Minibinder design against aminopeptidase N

The target is aminopeptidase N from Percomorphaceae, possibly a single domain of it: MVSYGKLGYLSYTLNSTLIRKQDASFVITAVASNRVGHDLAWDFVREHWEYMFTEYGVGSFSFSSIISGVTAHLSTPAELQQLEEFVEEHGGAAGLGSATLAVQQALERTRINIQWLQDNQQELYNWFNSHLDRSS

The starting design is an 86-residue minibinder with three helices: SAEEEEEIERIVIELAGRLRNAAERLQRRRANGDSSEDIEEDEEEIRELGRKLREILKELEGSDSEEAKELRRIVRKMIRFAEIQL

A model of the two together, with the target as the first chain:
Amino acid sequence: MVSYGKLGYLSYTLNSTLIRKQDASFVITAVASNRVGHDLAWDFVREHWEYMFTEYGVGSFSFSSIISGVTAHLSTPAELQQLEEFVEEHGGAAGLGSATLAVQQALERTRINIQWLQDNQQELYNWFNSHLDRSS
Amino acid sequence: SAEEEEEIERIVIELAGRLRNAAERLQRRRANGDSSEDIEEDEEEIRELGRKLREILKELEGSDSEEAKELRRIVRKMIRFAEIQL
Repeated sequence: MVSYGKLGYLSYTLNSTLIRKQDASFVITAVASNRVGHDLAWDFVREHWEYMFTEYGVGSFSFSSIISGVTAHLSTPAELQQLEEFVEEHGGAAGLGSATLAVQQALERTRINIQWLQDNQQELYNWFNSHLDRSS
Repeated sequence: SAEEEEEIERIVIELAGRLRNAAERLQRRRANGDSSEDIEEDEEEIRELGRKLREILKELEGSDSEEAKELRRIVRKMIRFAEIQL
């Protein structure tokens, strides 16, 4: 399966001998650049949060980039819930470190996309139905 | 011209049908855990539809009729809908 190769690339970011820390954000965001890789990368960052926070979370420019990259495609209520639960779990006393703004922006962007669909999807489908069902 | 707008409307209706079908198929395939190749096929169809819709939007920019204005409004929503699916 193609996802094994992407998991391999992601796992290399846990070893600075294999992938330098300054390059980890490029690797993770490259994996996240399409929907299949996005889910893998988002799950990977959540699974390895303690490592990511320890290695990047204080003062690291790369950490904000990683979080922005793995949250860029979140667009469903279920994905918003995942992000909200992530913030509840990790946003407490230790906080989110340098990723705080990136996570806030991801929440806002995801909520905007959900709201747009709520406001527009039914009108769009009504337009389709009125024109496609009429056949002329 | 009115004839050109009517032709463009027919094309938009065709693209709308394809977009609805591709989006529903993509959603089903993601829910079923279908192969990444099948999912990527639907994603590419939606990208192609987005490109065609953007070309239509450019063709409509010169028209001031109420029909053209409504068609641009719907095409913009179709483009945004397509982007959110990806």

The site is mostly helical. Target Trp116, Leu117, Leu124, Tyr125, Trp127 and Phe128 form a hydrophobic surface, interspersed with polar Asn113, Asn120, Gln121 and Glu123. Beside it lie target Arg35 and Val36 and a loop that includes Leu132 to Arg134. The starting binder meets the site mainly with helices 1 and 3.

All structures and binding outcomes here are computed, and none has been measured. Each variant is compared with the reference, the best design up to that point.

Variant 1. The replacements are E43Q, K77I and I84W. Binder Glu43 grazes target Arg35, and Ile84 rests on target Asn113, Trp116 and Leu117. Binder Lys77 lies against target Trp116, hydrogen-bonds to Asn120 and forms a salt bridge with Glu123. The variant ranks far worse, with no reliable pose. Tryptophan may be too bulky at 84, but the three effects cannot be separated.

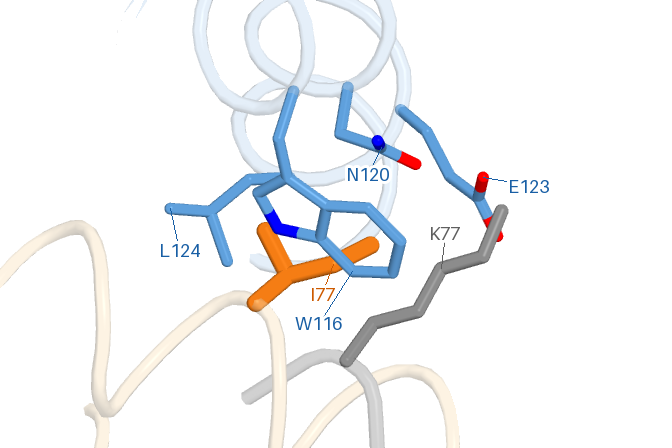
Binder K77I beside target Trp116, Asn120, Glu123 and Leu124, with the old side chain gray, the new one orange and target residues blue. Only one of the repeated predictions is pictured each time, with dashes for its possible hydrogen bonds; the text counts only contacts that most of the models share.

Variant 2. R80L comes with L86F. Binder Arg80 hydrogen-bonds to target Asn113 and leans on Trp116, while the terminal Leu86 only brushes target His73. The calculation strongly disfavors the pair and cannot place the binder confidently. Losing a polar side chain at 80 or adding a ring at 86 could be responsible.

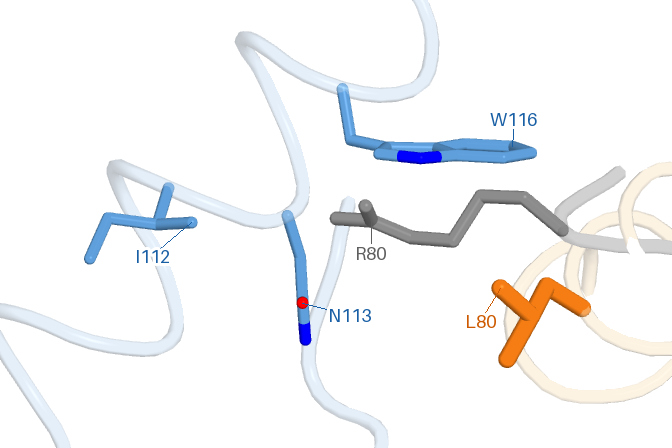
Binder R80L near target Ile112, Asn113 and Trp116.

Variant 3. I74R and F81N alter helix 3, where Ile74 touches target Trp127 and Phe81 sits among target Trp116, Leu117, Gln121, Leu124 and Tyr125. This is a much poorer predicted binder, and its pose is uncertain. Both replacements put polar groups against a hydrophobic surface, which probably costs packing and buries unsatisfied partners.

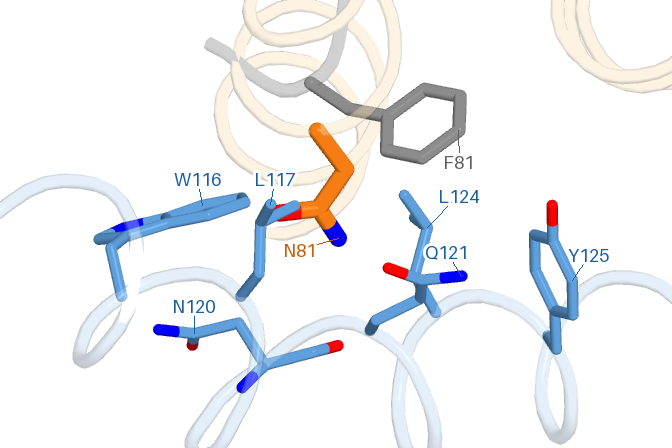
Binder F81N, overlaid on the reference pose, with target Trp116, Leu117, Asn120, Gln121, Leu124 and Tyr125.

Variant 4. A23L changes a binder residue without a steady target contact, and F81Y adds a hydroxyl to the ring between target Trp116, Leu117, Gln121, Leu124 and Tyr125. The variant ranks better and becomes the reference. Tyr81 keeps those neighbors and hydrogen-bonds to target Gln121 and Tyr125, while Leu23 makes no steady contact. Target Trp127 now meets binder Ala16 and Met78 in place of Val12 and Ile13. The new bonds or this repacking may help, but neither replacement is isolated.

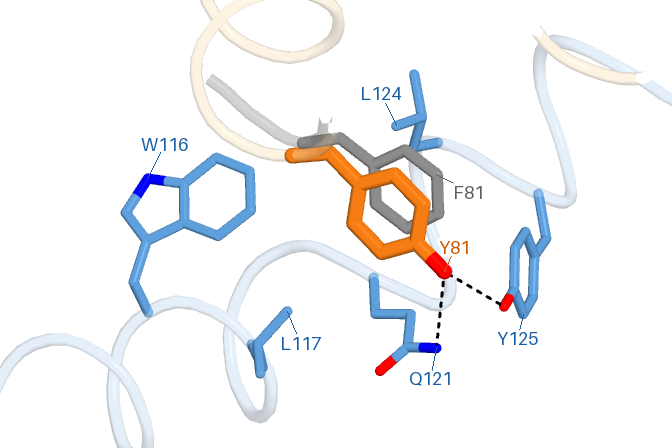
Binder F81Y among target Trp116, Leu117, Gln121, Leu124 and Tyr125.

Variant 5. E44N and E67K, at binder positions with no steady target contact, accompany K77I. Binder Lys77 touches target Trp116 and has polar links to Asn120 and Glu123. The ranking is about the same, so the reference stays. Ile77 lies against target Trp116, Asn120 and Leu124, and this hydrophobic contact may offset the lost links. K77I alone is thus unlikely to explain variant 1.

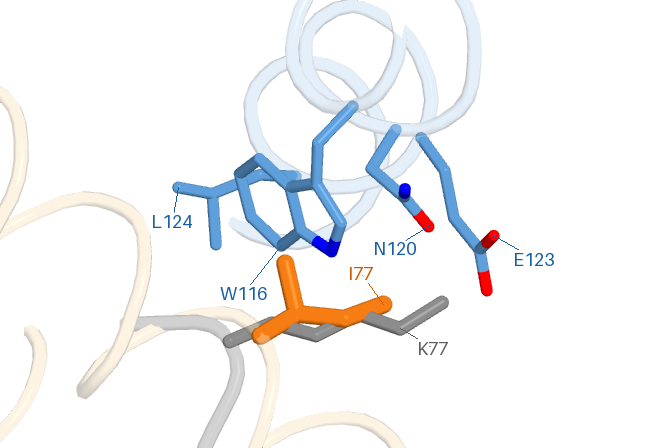
Binder K77I with target Trp116, Asn120, Glu123 and Leu124.

Variant 6. The replacements are I13K and I84L. Binder Ile13 skims target Trp127, His131 and Leu132, and Ile84 contacts target Asn113, Trp116 and Leu117. The calculation shows no clear preference, and neither is kept. Lys13 lies along target His131 and Leu132, Leu84 retains the same partners, and binder Arg80 loses its hydrogen bond to target Asn113. The two similarly sized side chains seem to fit 84 about equally well.

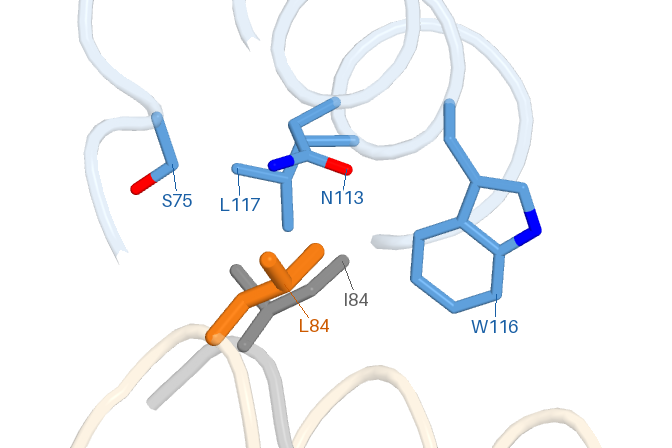
Binder I84L near target Ser75, Asn113, Trp116 and Leu117.

Variant 7. K77I, I84L and L86A are combined. Binder Lys77 meets target Trp116, Asn120 and Glu123, Ile84 meets Asn113, Trp116 and Leu117, and Leu86 grazes Arg35 and His73. By the model this variant is more likely to bind, and it becomes the reference. Ile77 reaches target Leu124, Leu84 adds a backbone hydrogen bond to target Arg35, and Ala86 remains peripheral. Binder Leu23 now touches target Phe128, which Ala16 and Met78 leave. K77I and I84L each appeared earlier without a gain, so the benefit may come from the combination or from the smaller residue at 86.

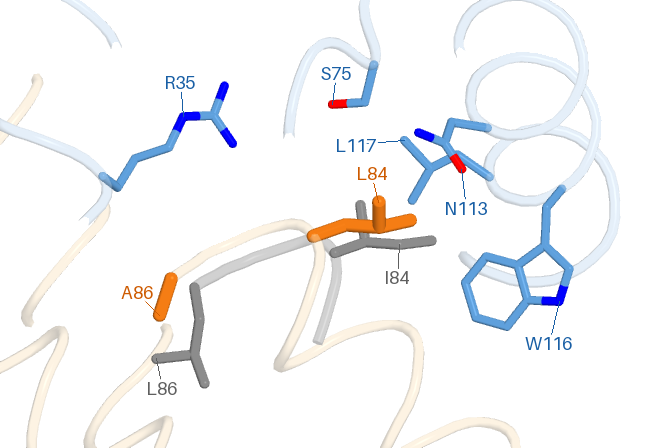
Binder I84L and L86A with target Arg35, Ser75, Asn113, Trp116 and Leu117.

Variant 8. R47Y replaces a binder arginine that brushes target Asn34 and Arg35, and I77G removes the side chain lying on target Trp116, Asn120 and Leu124. The variant ranks level with the reference and is not adopted. Tyr47 has no steady contact, and Gly77 hardly reaches the target. New hydrogen bonds, from binder Tyr81 to target Gln121 and between the backbones of binder Ala86 and target Arg35, may compensate. Packing at 77 appears dispensable here.

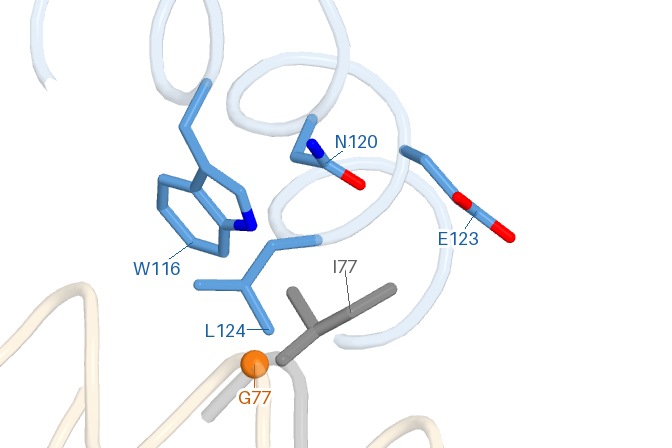
Binder I77G beside target Trp116, Asn120, Glu123 and Leu124.

Variant 9. E6D shortens a binder residue with no steady target contact, and S36I enlarges one that just reaches target Ser3 and Val36. Predicted binding is essentially unchanged, and the reference stands. Binder Ile36 settles against both target residues, but binder Ile39 loses target Val36, so one contact may simply substitute for another.

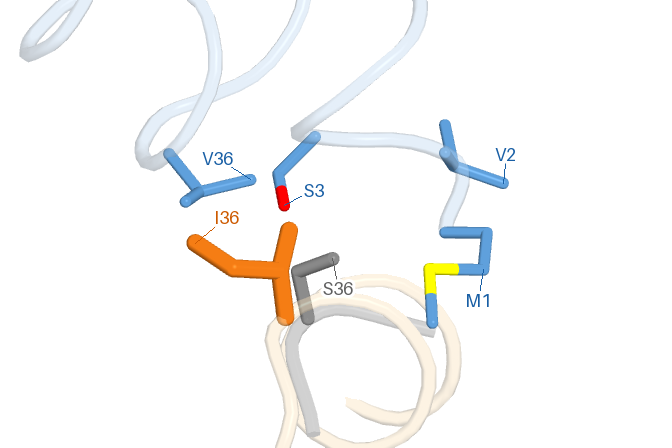
Binder S36I near target Met1, Val2, Ser3 and Val36.

Variant 10. N21D is paired with G50V. Binder Asn21 grazes target Ser136, and Gly50 has no steady partner on the target. The pair is neither favored nor disfavored by the calculation, and is dropped. Asp21 stays marginal and Val50 gains no steady contact. Both probably lie too far from the main interface to matter much, although some contacts shift elsewhere.

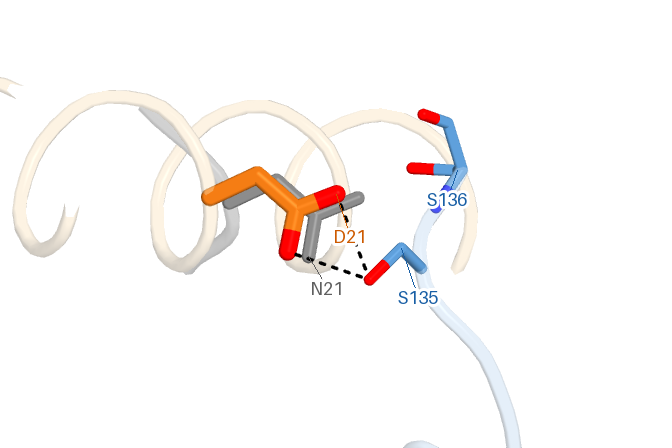
Binder N21D beside target Ser135 and Ser136.

Variant 11. I77V and R80H change two binder residues that rest on target Trp116, with Ile77 also touching Asn120 and Leu124. The variant ranks about the same and is not retained. Val77 keeps target Trp116 and Leu124, while His80 both lies against Trp116 and hydrogen-bonds to it. Histidine apparently can stand in for arginine, as another polar residue able to pack on the indole.

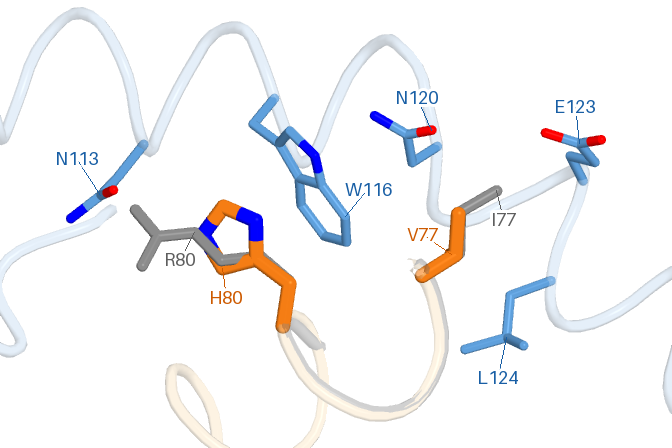
Binder I77V and R80H with target Asn113, Trp116, Asn120, Glu123 and Leu124.

Variant 12. N21D returns with Y81F. Binder Asn21 brushes target Ser136, and Tyr81 is surrounded by target Trp116, Leu117, Gln121, Leu124 and Tyr125. The result is a comparable predicted binder, leaving the reference in place. Asp21 has no steady contact, and Phe81 keeps all the tyrosine's neighbors. The ring therefore seems to matter more than the hydroxyl, which cautions against crediting variant 4 to hydrogen bonds alone.

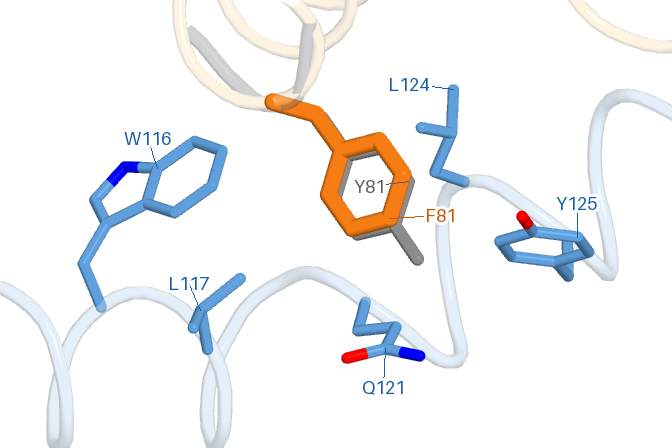
Binder Y81F among target Trp116, Leu117, Gln121, Leu124 and Tyr125.

Variant 13. The replacements are I13K, A16G and S36I. Binder Ile13 and Ala16 both contact target Trp127 and Leu132, and binder Ser36 skims target Ser3 and Val36. The model finds binding about as likely as before, so none is carried forward. Lys13 keeps both partners and adds target His131, Gly16 makes only faint contact, and Ile36 meets target Val36. Binder Val12 and Leu19 pick up target Trp127 and Phe128, respectively, perhaps making up for the missing methyl group.

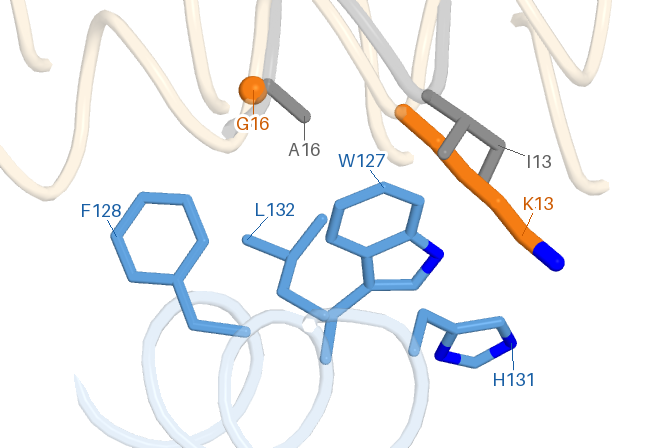
Binder I13K and A16G with target Trp127, Phe128, His131 and Leu132.

Variant 14. A16K comes with E83T and Q85I. Binder Ala16 sits against target Trp127 and Leu132, while Glu83 grazes target His73 and Gln85 grazes Arg35 and Leu117. The variant ranks far worse and is set aside. Lys16 contacts target Trp127 and Phe128 and hydrogen-bonds to the backbone at Trp127 and Ser130, while Thr83 and Ile85 remain marginal. Binder Ile13, Arg20 and Ile74 lose links to target Trp127, Asp133 and Leu124, respectively. Lysine may crowd a spot suited to small residues, though the other replacements, both less helix-friendly, could contribute.

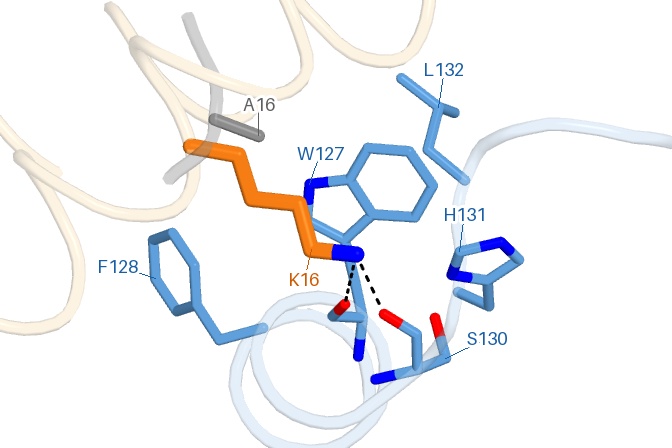
Binder A16K near target Trp127, Phe128, Ser130, His131 and Leu132.

Variant 15. R20E and E40V alter two charged binder residues. Arg20 lies on target Phe128 and Leu132, hydrogen-bonds to the Asp133 backbone and sits near the like-charged Arg134. Glu40 forms a salt bridge with target Lys6 and touches Val36. The ranking barely moves, and the reference is kept. Glu20 and Val40 preserve the packing but lose the polar links. Relief of the repulsion from target Arg134 may balance those losses.

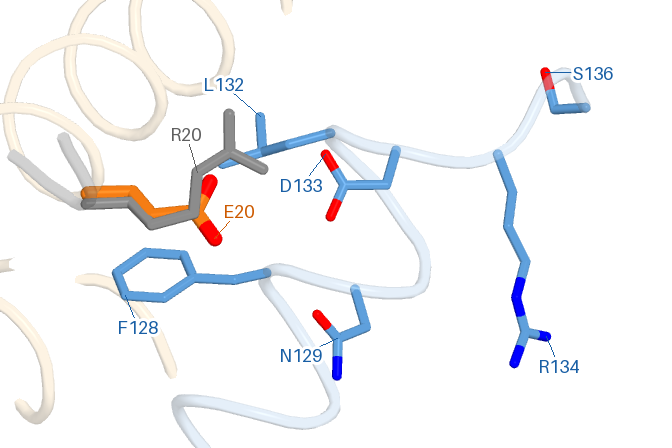
Binder R20E with target Phe128, Asn129, Leu132, Asp133, Arg134 and Ser136.

Variant 16. M78F is paired with A86S. Binder Met78 touches target Trp127, and Ala86 brushes target Arg35 and His73. The calculation rates the variant on a par with the reference, which stays. Phe78 spans target Leu124, Trp127 and Phe128, and Ser86 forms a backbone-to-backbone hydrogen bond with target Arg35. Binder Ile13 and Ile74 lose contacts, so the larger ring seems to redistribute packing without a net gain.

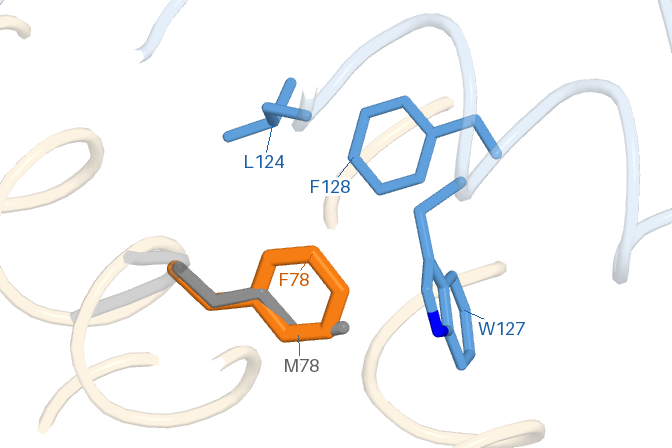
Binder M78F against target Leu124, Trp127 and Phe128.

The best design is variant 7, which carries A23L, K77I, F81Y, I84L and L86A. It ranks far better than the start, and its predicted interface is confident: SAEEEEEIERIVIELAGRLRNALERLQRRRANGDSSEDIEEDEEEIRELGRKLREILKELEGSDSEEAKELRRIVRIMIRYAELQA

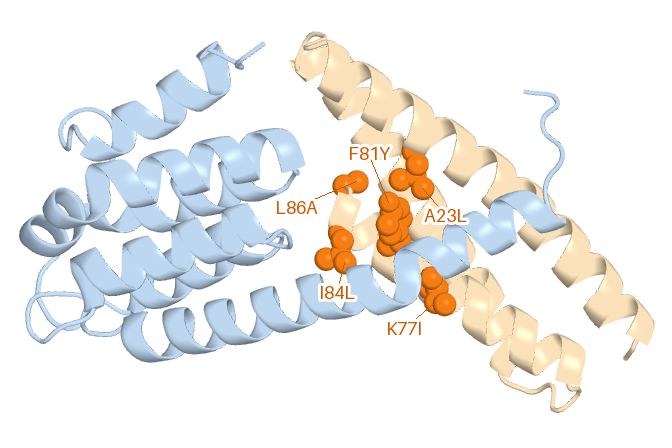
The whole final complex, with the target pale blue, the binder pale orange and side chains that differ from the start as orange spheres.

The predictions favor hydrophobic coverage of the target surface from Trp116 to Phe128, chiefly by helix 3. At binder position 81 they favor an aromatic ring, tyrosine or phenylalanine. Leucine or isoleucine at 84 covers target Trp116 and Leu117, and hydrophobic residues at 74 and 78 cover Trp127. Arginine or histidine suits 80, while 77 tolerates several sizes.

On helix 1, the favored design has a small residue at 16, with Ile13, Arg20 and Leu23 around target Trp127, Phe128 and Leu132. Binder Glu24, Glu40 and Arg73 pair with target Arg134, Lys6 and Glu123, respectively, although the Glu40 bridge appears expendable. Extra contacts at the edge, as from binder position 36, bring no clear predicted gain.

The calculation disfavors variants with polar residues at 74 and 81, tryptophan at 84, lysine at 16, or leucine at 80 together with phenylalanine at 86. These are the choices to avoid, bearing in mind that each appears only alongside other replacements.